Improving an antibody against a DUF4160 domain

The target is a bacterial DUF4160 domain-containing protein, possibly just one domain of it.

Target sequence: MPTVFQDGPYSFVFFSSDQGEPPHIHVKRERQIAKFWLNPTSLAKNRGFKEHELNEIGRLVVKHQKPLLEAWHDYFGS

Starting antibody Fv, numbered sequentially along each chain: VH: QVQLQQSGPELVKPGVSVKISCKASGYTIKSLQIYWVKQRPGQGLEWIGWITLYNGSTKYNEKFKGKATLTADTSSSTASMQLSSLTSEDSAVYFCARRKVHALKYWGQGTSVTVSS VL: DIVLTQSPASLAVSLGQRATISCRASESVYEDGVNELNWYQQKPGQPPKLLIYRASALASGIPARFSGSGSRTDFTLTINPVEADDVATYYCQQDAEDDITFGSGTKLEIK

Predicted complex (target, then binder):
């Protein structure tokens, strides 16, 4: 499970089991985790983040979308 | 395609610092990590930490906090490691490696650091 | 940290025979549906070279006589048949945590 990078308190990670799905990213902080689709960017699942935190995370996912898509394609070879 | 070119060997005195570099050339996904690995003569491999070239995010092996400092220059695609307060225990070959998603696929040639009194 | 214990520390194998190297993890490396356990070959004066990833997937350009097996905590690298070019030290490495670790290494020699 590689951490793609960190921005502030958030870690941006992929799971190996995500193969075959549309491009997405998991964003973690402590015990909270959220899943965002990358193309286009939208929230897919949330576990533990509050709405204002999800809004902040959403902005970061948009900010980093291009490098996250590049990393996805390198990770899954598509 | 991807090459990691490390700086040349270092012969240094105890107590000083040394900085070694790792330049990525060819196509490089800057959002993935560059790992640093230590190998003492005749011994195994020890992870030091990683840094992303994209934004300089780092993670350190706790054993190397205070010993190693990782930096990145994104414009030149160069990662660097500074080793401080050198002792004979720091004499080793230091590798940089690029993480491809599943494993460390691309490795630099290694930089030998010799700490002599 | 996940400790990886390799056995044997060294072995000598005749050309054309099978070599078997074990790696045991102190905790499961089964992460998110896969075993995050890799194998590397290292020859003197060279960097490590990736052989196997995800316990059993053969890396690009690696001969099919290298294979990996195992699950969770117990893993095996098999070289069959052993060739002269296989003289090296072999390391397992786990990637189930951010803090990656390497096994102690197994030195392979030709008898």
């Amino acid at each position: 499970m590689p951490t793609v990078f960190q921005d502030g308190p958030y870690s941006f990670v992929f799971f190996s089991s995500d193969q075959g799905e549309p491009p997405h990213i998991h964003v973690k902080r402590e015990r909270q985790i959220a899943k965002f689709w990358l193309n286009p960017t939208s929230l897919a699942k949330n576990r533990g983040f509050k709405e204002h935190e999800l809004n902040e995370i959403g902005r970061l996912v948009v900010k980093h979308q291009k490098p996250l898509l590049e990393a996805w394609h390198d990770y899954f070879g598509s | 395609q991807v090459q990691l070119q490390q700086s040349g060997p270092e012969l240094v005195k105890p107590g000083v610092s040394v900085k070694i570099s790792c330049k990525a050339s060819g196509y490089t996904i800057k959002s993935l990590q560059i790992y640093w690995v230590k190998q003492r003569p005749g011994q195994g491999l020890e992870w030091i930490g990683w840094i992303t070239l994209y934004n300089g995010s780092t993670k350190y092996n706790e054993k190397f906090k205070g010993k190693a400092t990782l930096t990145a220059d994104t414009s030149s695609s160069t990662a660097s490691m500074q080793l401080s307060s050198l002792t004979s225990e720091d004499s080793a070959v230091y590798f940089c490696a690029r993480r491809k998603v599943h494993a460390l696929k691309y490795w630099g040639q290694g930089t030998s650091v010799t700490v002599s009194s | 940290d996940i400790v990886l214990t390799q056995s044997p520390a060294s072995l000598a194998v005749s050309l054309g025979q099978r070599a078997t190297i074990s790696c045991r993890a102190s905790e499961s490396v089964y992460e998110d549906g896969v075993n995050e356990l890799n194998w590397y070959q290292q020859k003197p004066g060279q960097p490590p070279k990736l052989l196997i990833y995800r316990a059993s997937a053969l890396a690009s350009g690696i001969p099919a006589r290298f294979s990996g097996s195992g699950s969770r905590t117990d893993f095996t690298l098999t070289i069959n048949p052993v060739e002269a070019d296989d003289v090296a030290t072999y390391y397992c490495q786990q990637d189930a945590e951010d803090d990656i670790t390497f096994g102690s290494g197994t030195k392979l020699e030709i008898k």

All structures and binding changes here are computed predictions, and none is confirmed by measurement.

How should we categorise heavy-chain S57D with T58S: affinity-enhancing, affinity-reducing or affinity-neutral? Prediction: affinity-reducing. Heavy-chain Ser57, in CDR-H2, lies against target Phe5 and Gln6 and hydrogen-bonds to the Gln6 backbone, while Thr58 only grazes Gln6. The variant cannot be placed reliably, so its contacts are unknown. A charge may sit poorly beside that backbone, but neither replacement is isolated. The starting design remains the incumbent.

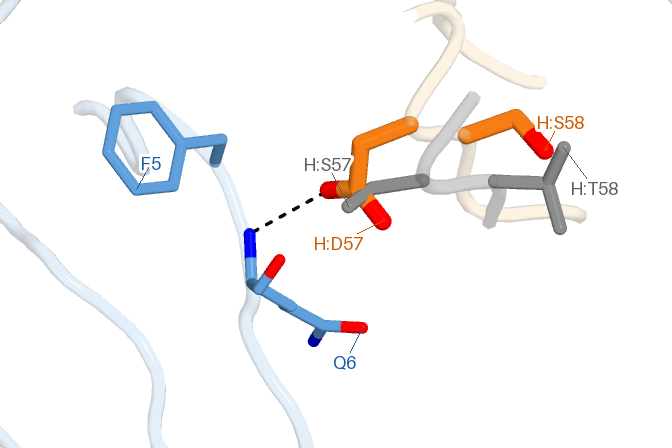
Heavy-chain S57D and T58S by target Phe5 and Gln6, with old side chains gray, new ones orange and target residues blue. Here and below, any dashes link polar atoms that lie close in one sampled model; the text follows the consensus of the predictions, so the two can differ.

Is heavy-chain N55F with light-chain E31Y likely to hurt the interaction? Prediction: yes, it likely does, and both are dropped. Heavy-chain Asn55 hydrogen-bonds to the target's Gln6 backbone, which a phenylalanine side chain cannot do. Light-chain Glu31 only brushes target Met1. The variant's placement is too uncertain to confirm an explanation.

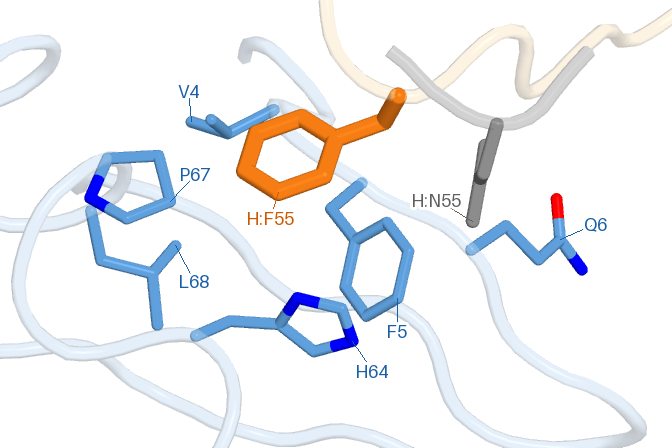
Heavy-chain N55F near target Phe5, Gln6, His64 and Pro67.

Should heavy-chain Q33P go into the affinity-maturation round? Prediction: yes, it seems to boost binding. This CDR-H1 position trades a hydrogen bond to the target's Thr3 backbone for nonpolar contact with Val4. Heavy-chain Leu32 also gains target Ala71, and heavy-chain His102 gains Phe76. Proline's compact, rigid ring may settle the loop against this hydrophobic surface. It joins the incumbent.

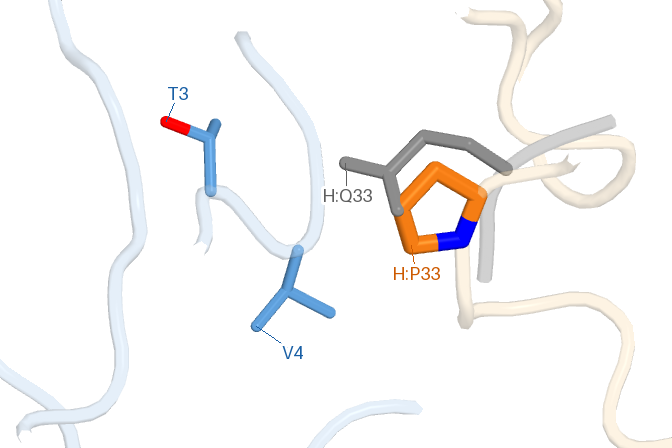
Heavy-chain Q33P beside target Thr3 and Val4.

Should heavy-chain L32I with K100R be avoided? Prediction: not necessarily; the pair is about neutral. Isoleucine meets target Ala71 and Asp74 as leucine does. Arginine, in CDR-H3, keeps lysine's salt bridge to Asp74 and its hydrogen bond to that residue's backbone. Similar chemistry gives similar contacts, and the incumbent stays.

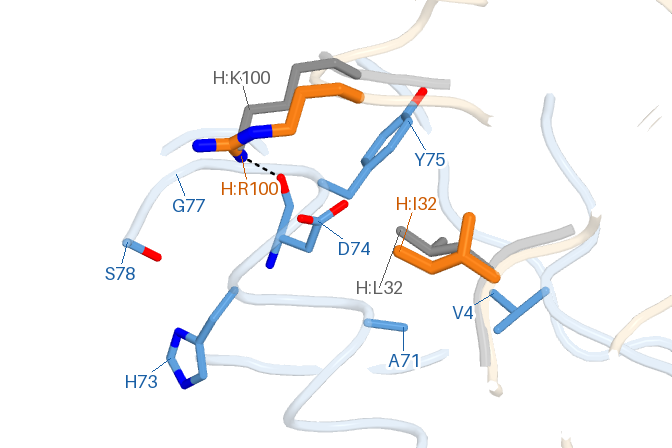
Heavy-chain L32I and K100R near target Ala71, Asp74 and Tyr75.

Is it correct that heavy-chain V101K with H102M outperforms the incumbent? Prediction: correct, and both are kept. Heavy-chain Val101 hardly reaches target Tyr75, whereas the longer lysine reaches Ser78, where the chain's terminal negative charge may suit it. Methionine keeps histidine's contact with Tyr75 but gives up the hydrogen bond to it, along with target Ser16 and Phe76. Heavy-chain Lys100 also loses its bond to the Asp74 backbone. These contacts do not readily explain the gain.

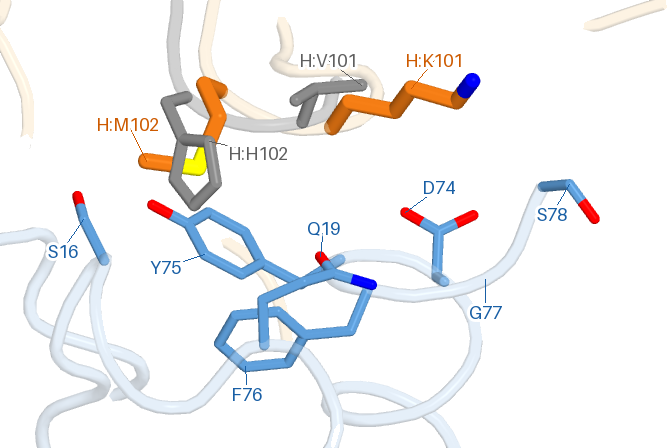
Heavy-chain V101K and H102M near target Tyr75, Phe76 and Ser78.

Does heavy-chain Y54H cost us anything? Prediction: yes, binding weakens, so tyrosine stays. Both rings rest against target Phe5, His64 and Pro67, but only tyrosine hydrogen-bonds to His64. Heavy-chain Asn55 also loses target Phe5, and heavy-chain Lys101 loses Ser78. The shorter histidine probably cannot match the reach of tyrosine's hydroxyl.

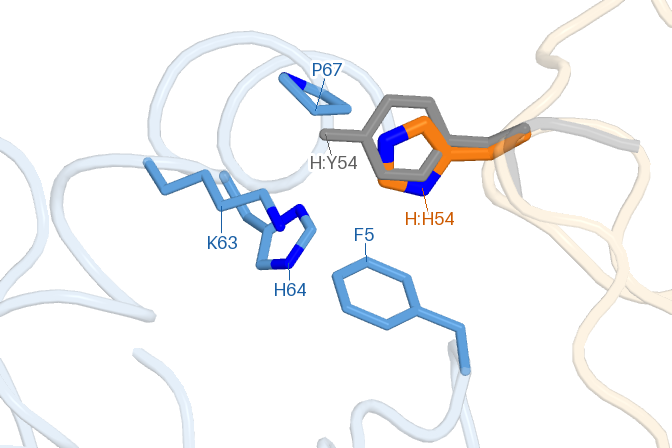
Heavy-chain Y54H among target Phe5, Lys63, His64 and Pro67.

Where does heavy-chain S31A with T52S belong: affinity-enhancing, affinity-reducing or affinity-neutral? Prediction: affinity-enhancing, and both are carried forward. Heavy-chain Ala31 still touches target Pro67 but lacks serine's bond to its backbone and contact with Phe5. Heavy-chain Ser52 only skims target Val4 and Phe5, losing threonine's bond to the Val4 backbone. Heavy-chain Lys100 regains its bond to the Asp74 backbone. Smaller side chains may let the loops seat better, though the local contacts show only losses.

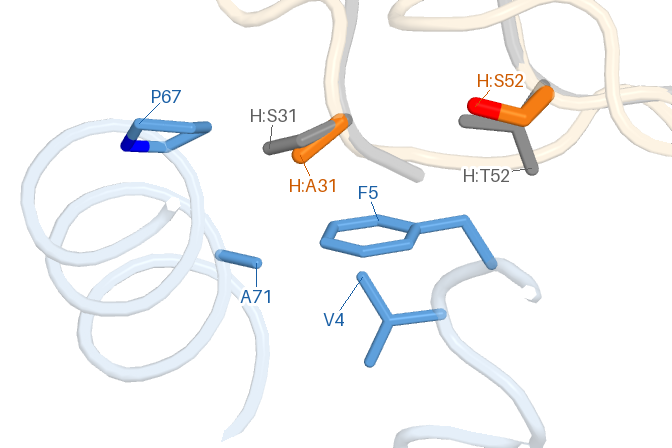
Heavy-chain S31A and T52S near target Val4, Phe5, Pro67 and Ala71.

Would heavy-chain K100Y with light-chain A96L harm the interaction? Prediction: no, it should help, and both enter the incumbent. Tyrosine lies against target Asp74 in place of lysine's salt bridge and hydrogen bond. Light-chain residue 96, in CDR-L3, goes from no stable contact to a backbone-to-backbone bond with target Met1. Heavy-chain Lys101 now bonds likewise with Asp74 and shifts from Ser78 to Gly77, while light-chain Asp32 loosens from target Phe15 and Ser17. The salt bridge appears dispensable here, though credit cannot be divided.

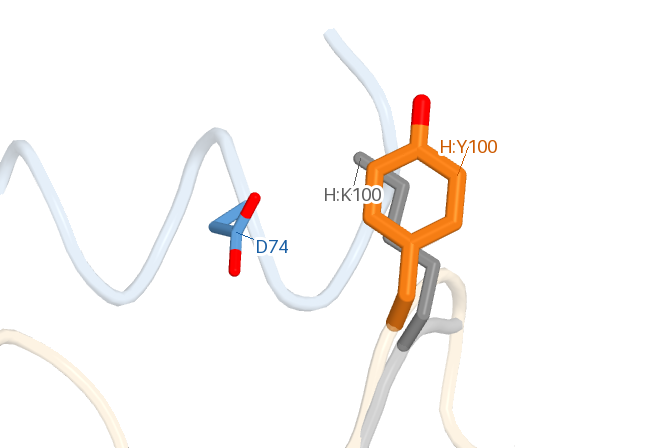
Heavy-chain K100Y beside target Asp74.

Should heavy-chain M102D with light-chain D98H advance to affinity maturation? Prediction: no, it seems to undermine binding severely. Heavy-chain Met102 now nestles among target Gln19, Tyr75 and Phe76; aspartate exchanges that packing for hydrogen bonds to Ser16 and Tyr75. Light-chain His98 still bonds to target Thr3, but no longer to its backbone. Neighbouring CDR-H3 contacts with Asp74 also disappear. Putting a charge against an aromatic patch is a plausible cause, although either replacement could contribute.

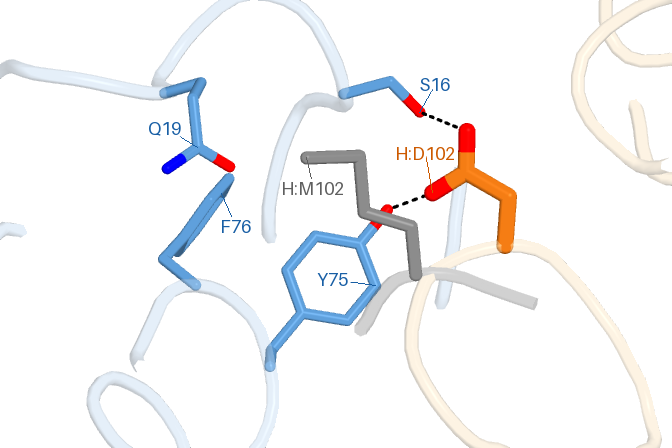
Heavy-chain M102D among target Ser16, Gln19, Tyr75 and Phe76.

Should we steer clear of heavy-chain L32S with light-chain A59Q? Prediction: yes, binding drops sharply. Heavy-chain Leu32 covers target Ala71, Asp74 and Tyr75, while serine scarcely reaches Asp74. Heavy-chain Arg99 and Tyr100 lose Tyr75 and Asp74 respectively. Light-chain position 59, in CDR-L2, has no lasting contact either way, so lost hydrophobic bulk is the likelier cause, consistent with isoleucine being tolerated.

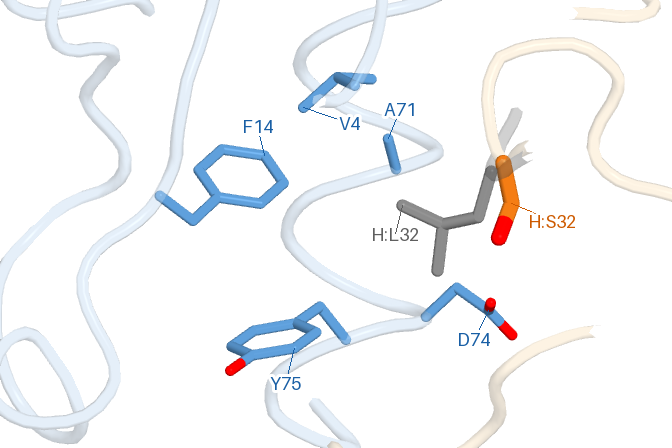
Heavy-chain L32S near target Ala71, Asp74 and Tyr75.

Does heavy-chain P33L with Y100Q outperform the incumbent? Prediction: no, it underperforms badly. Leucine only grazes target Thr3 and Val4, where proline sits snugly against Val4, and glutamine fails to hold tyrosine's contact with Asp74. Heavy-chain Leu32 also loses target Ala71 and Asp74. Proline's shape may matter more than hydrophobicity alone, but the paired change leaves that open.

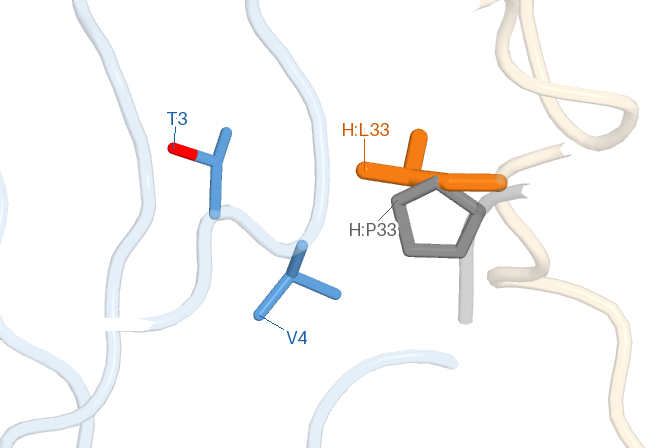
Heavy-chain P33L beside target Thr3 and Val4.

Do we pay a price for light-chain D32S with D98Y? Prediction: yes, much binding is lost. Light-chain Asp98 hydrogen-bonds to both the side chain and backbone of target Thr3, whereas the bulky tyrosine finds no lasting contact. Position 32, in CDR-L1, is marginal before and after. The lost Thr3 bonds are the likelier cause, and the incumbent stands.

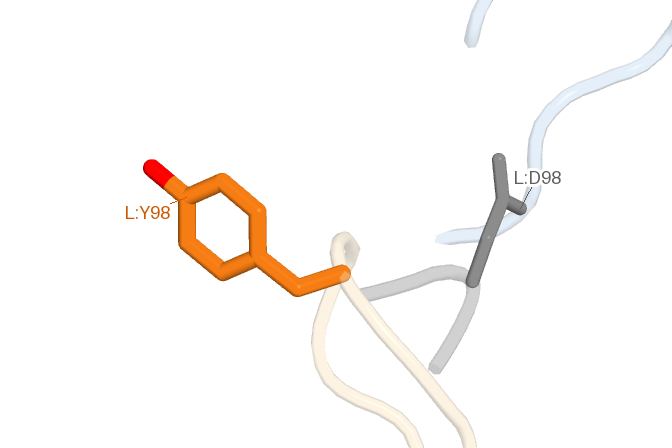
Light-chain D98Y, with the old binder laid onto the new pose and no target residue close enough to draw.

Is light-chain D32E affinity-enhancing, affinity-reducing or affinity-neutral? Prediction: affinity-enhancing, so it is kept. Aspartate brushes target Phe15 and Ser17, and glutamate, equally charged but longer, brushes only Ser17. Across the interface, heavy-chain Thr28 gains target Asp74. The local contacts do not explain the improvement; a small shift of the whole antibody might.

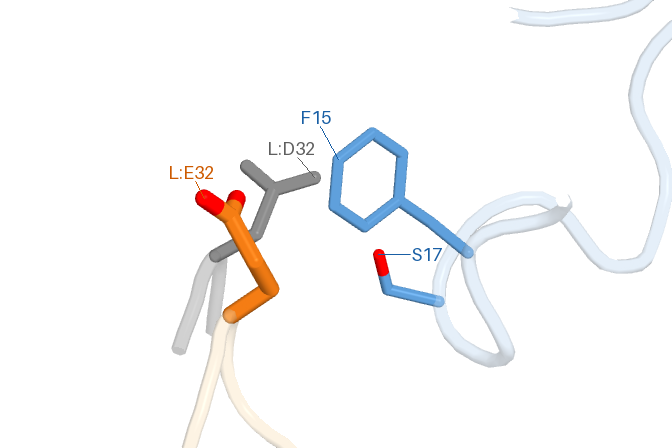
Light-chain D32E near target Phe15 and Ser17.

Is heavy-chain Y35D with T58S likely to hurt? Prediction: yes, badly, and neither is kept. Heavy-chain Tyr35 lightly touches target Pro2, which aspartate does not, while position 58 grazes Gln6 either way. Heavy-chain Thr28, Ala31 and Arg99 lose their holds on target Asp74, Glu70 and Pro2 respectively. The tyrosine ring may support the surrounding loops, but T58S appears in both this and the first weakened variant, so it cannot be cleared.

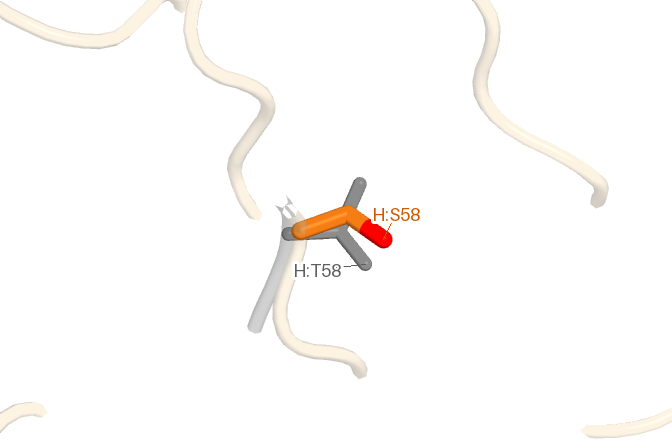
Heavy-chain T58S, with no target residue close enough to draw.

Does heavy-chain W50L belong in the affinity-maturation round? Prediction: no, it seems to weaken binding greatly. Tryptophan, in CDR-H2, spans target Thr3 and Phe5, and leucine holds neither. Light-chain gains at target Ser16 and Pro2 do not compensate. This spot probably needs the broad aromatic ring.

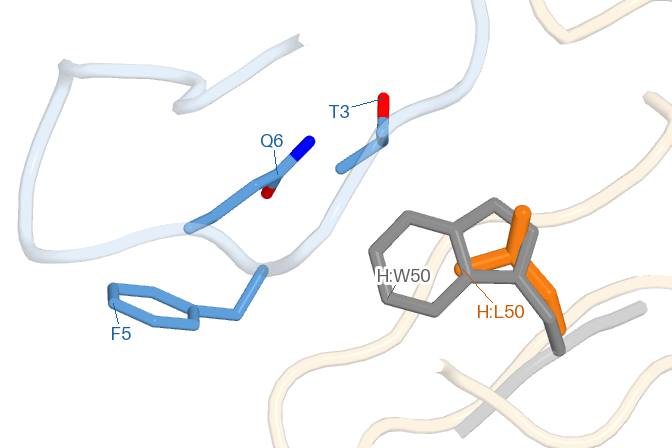
Heavy-chain W50L beside target Thr3, Phe5 and Gln6.

Should heavy-chain Y100D be avoided? Prediction: yes, binding falls steeply. Tyrosine's contact with target Asp74 vanishes, and heavy-chain Thr28 and Ala31 lose their holds on the same helix. Repulsion between the aspartates is plausible, but neutral glutamine also loses this contact, so size may matter too. Lysine, arginine and tyrosine all reach Asp74.

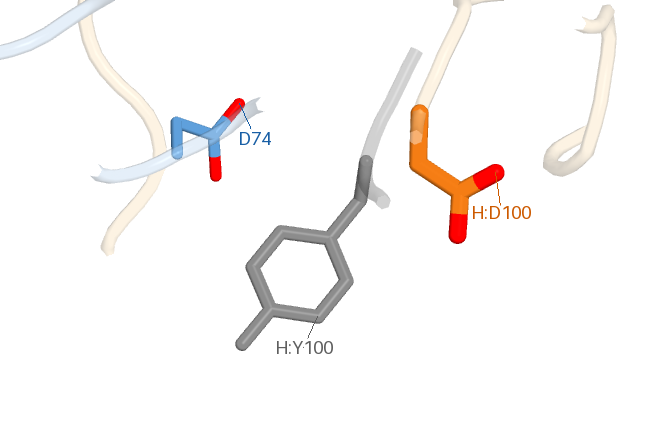
Heavy-chain Y100D beside target Asp74.

Is it correct that heavy-chain A31S outperforms the incumbent? Prediction: incorrect; it is about on par, so alanine stays. Both residues meet target Glu70 and Ala71. Serine adds a hydrogen bond to Asp74, while heavy-chain Thr28 loses its packing there, perhaps an even trade. This hints that T52S drove the earlier paired gain, though the surrounding design has since changed.

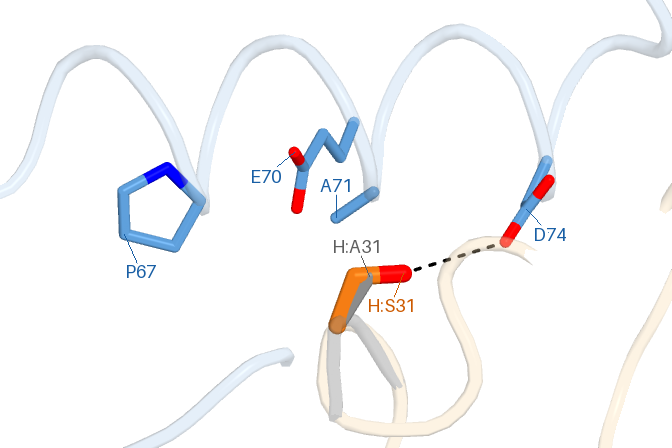
Heavy-chain A31S near target Pro67, Glu70, Ala71 and Asp74.

The best design carries heavy-chain S31A, Q33P, T52S, K100Y, V101K and H102M with light-chain D32E and A96L. It is predicted to bind far better than the start, through a confidently modelled interface.

Final sequence: VH: QVQLQQSGPELVKPGVSVKISCKASGYTIKALPIYWVKQRPGQGLEWIGWISLYNGSTKYNEKFKGKATLTADTSSSTASMQLSSLTSEDSAVYFCARRYKMALKYWGQGTSVTVSS VL: DIVLTQSPASLAVSLGQRATISCRASESVYEEGVNELNWYQQKPGQPPKLLIYRASALASGIPARFSGSGSRTDFTLTINPVEADDVATYYCQQDLEDDITFGSGTKLEIK

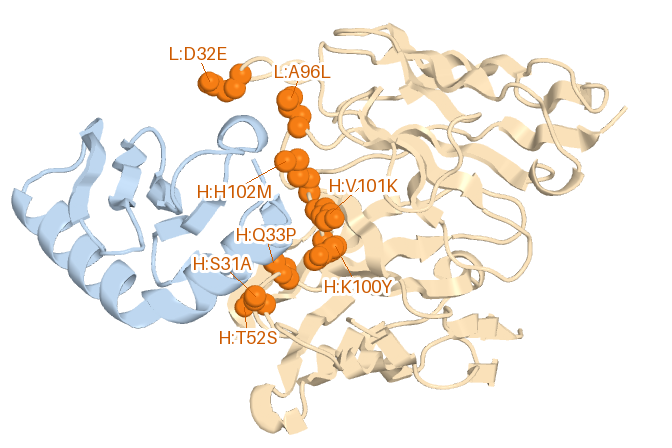
The final complex, with the target pale blue, the binder pale orange and side chains that differ from the start as orange spheres.

So what does this target want? Along its N-terminal stretch, the predictions favor heavy-chain Trp50 over target Thr3 and Phe5, a compact heavy-chain Pro33 against Val4, and light-chain Asp98 bonding to Thr3. Small polar residues at heavy-chain 55 and 57 bond to the target's Gln6 backbone, and heavy-chain Tyr54 reaches target His64.

Along the C-terminal helix, they favor a branched hydrophobic residue at heavy-chain 32 and methionine at heavy-chain 102, both touching target Tyr75. Target Asp74 is held by heavy-chain Thr28, a salt bridge from Arg98, the ring of Tyr100 and the backbone of Lys101. Heavy-chain 31 accepts alanine or serine, and light-chain 32 prefers glutamate to aspartate.

The predictions argue against shrinking heavy-chain Trp50 or Tyr54 and against aspartate at heavy-chain 100. With less certainty, because those replacements come in pairs, they discourage aspartate at heavy-chain 35, 57 or 102, serine at heavy-chain 32, leucine at heavy-chain 33, and aromatic rings at heavy-chain 55 or light-chain 98.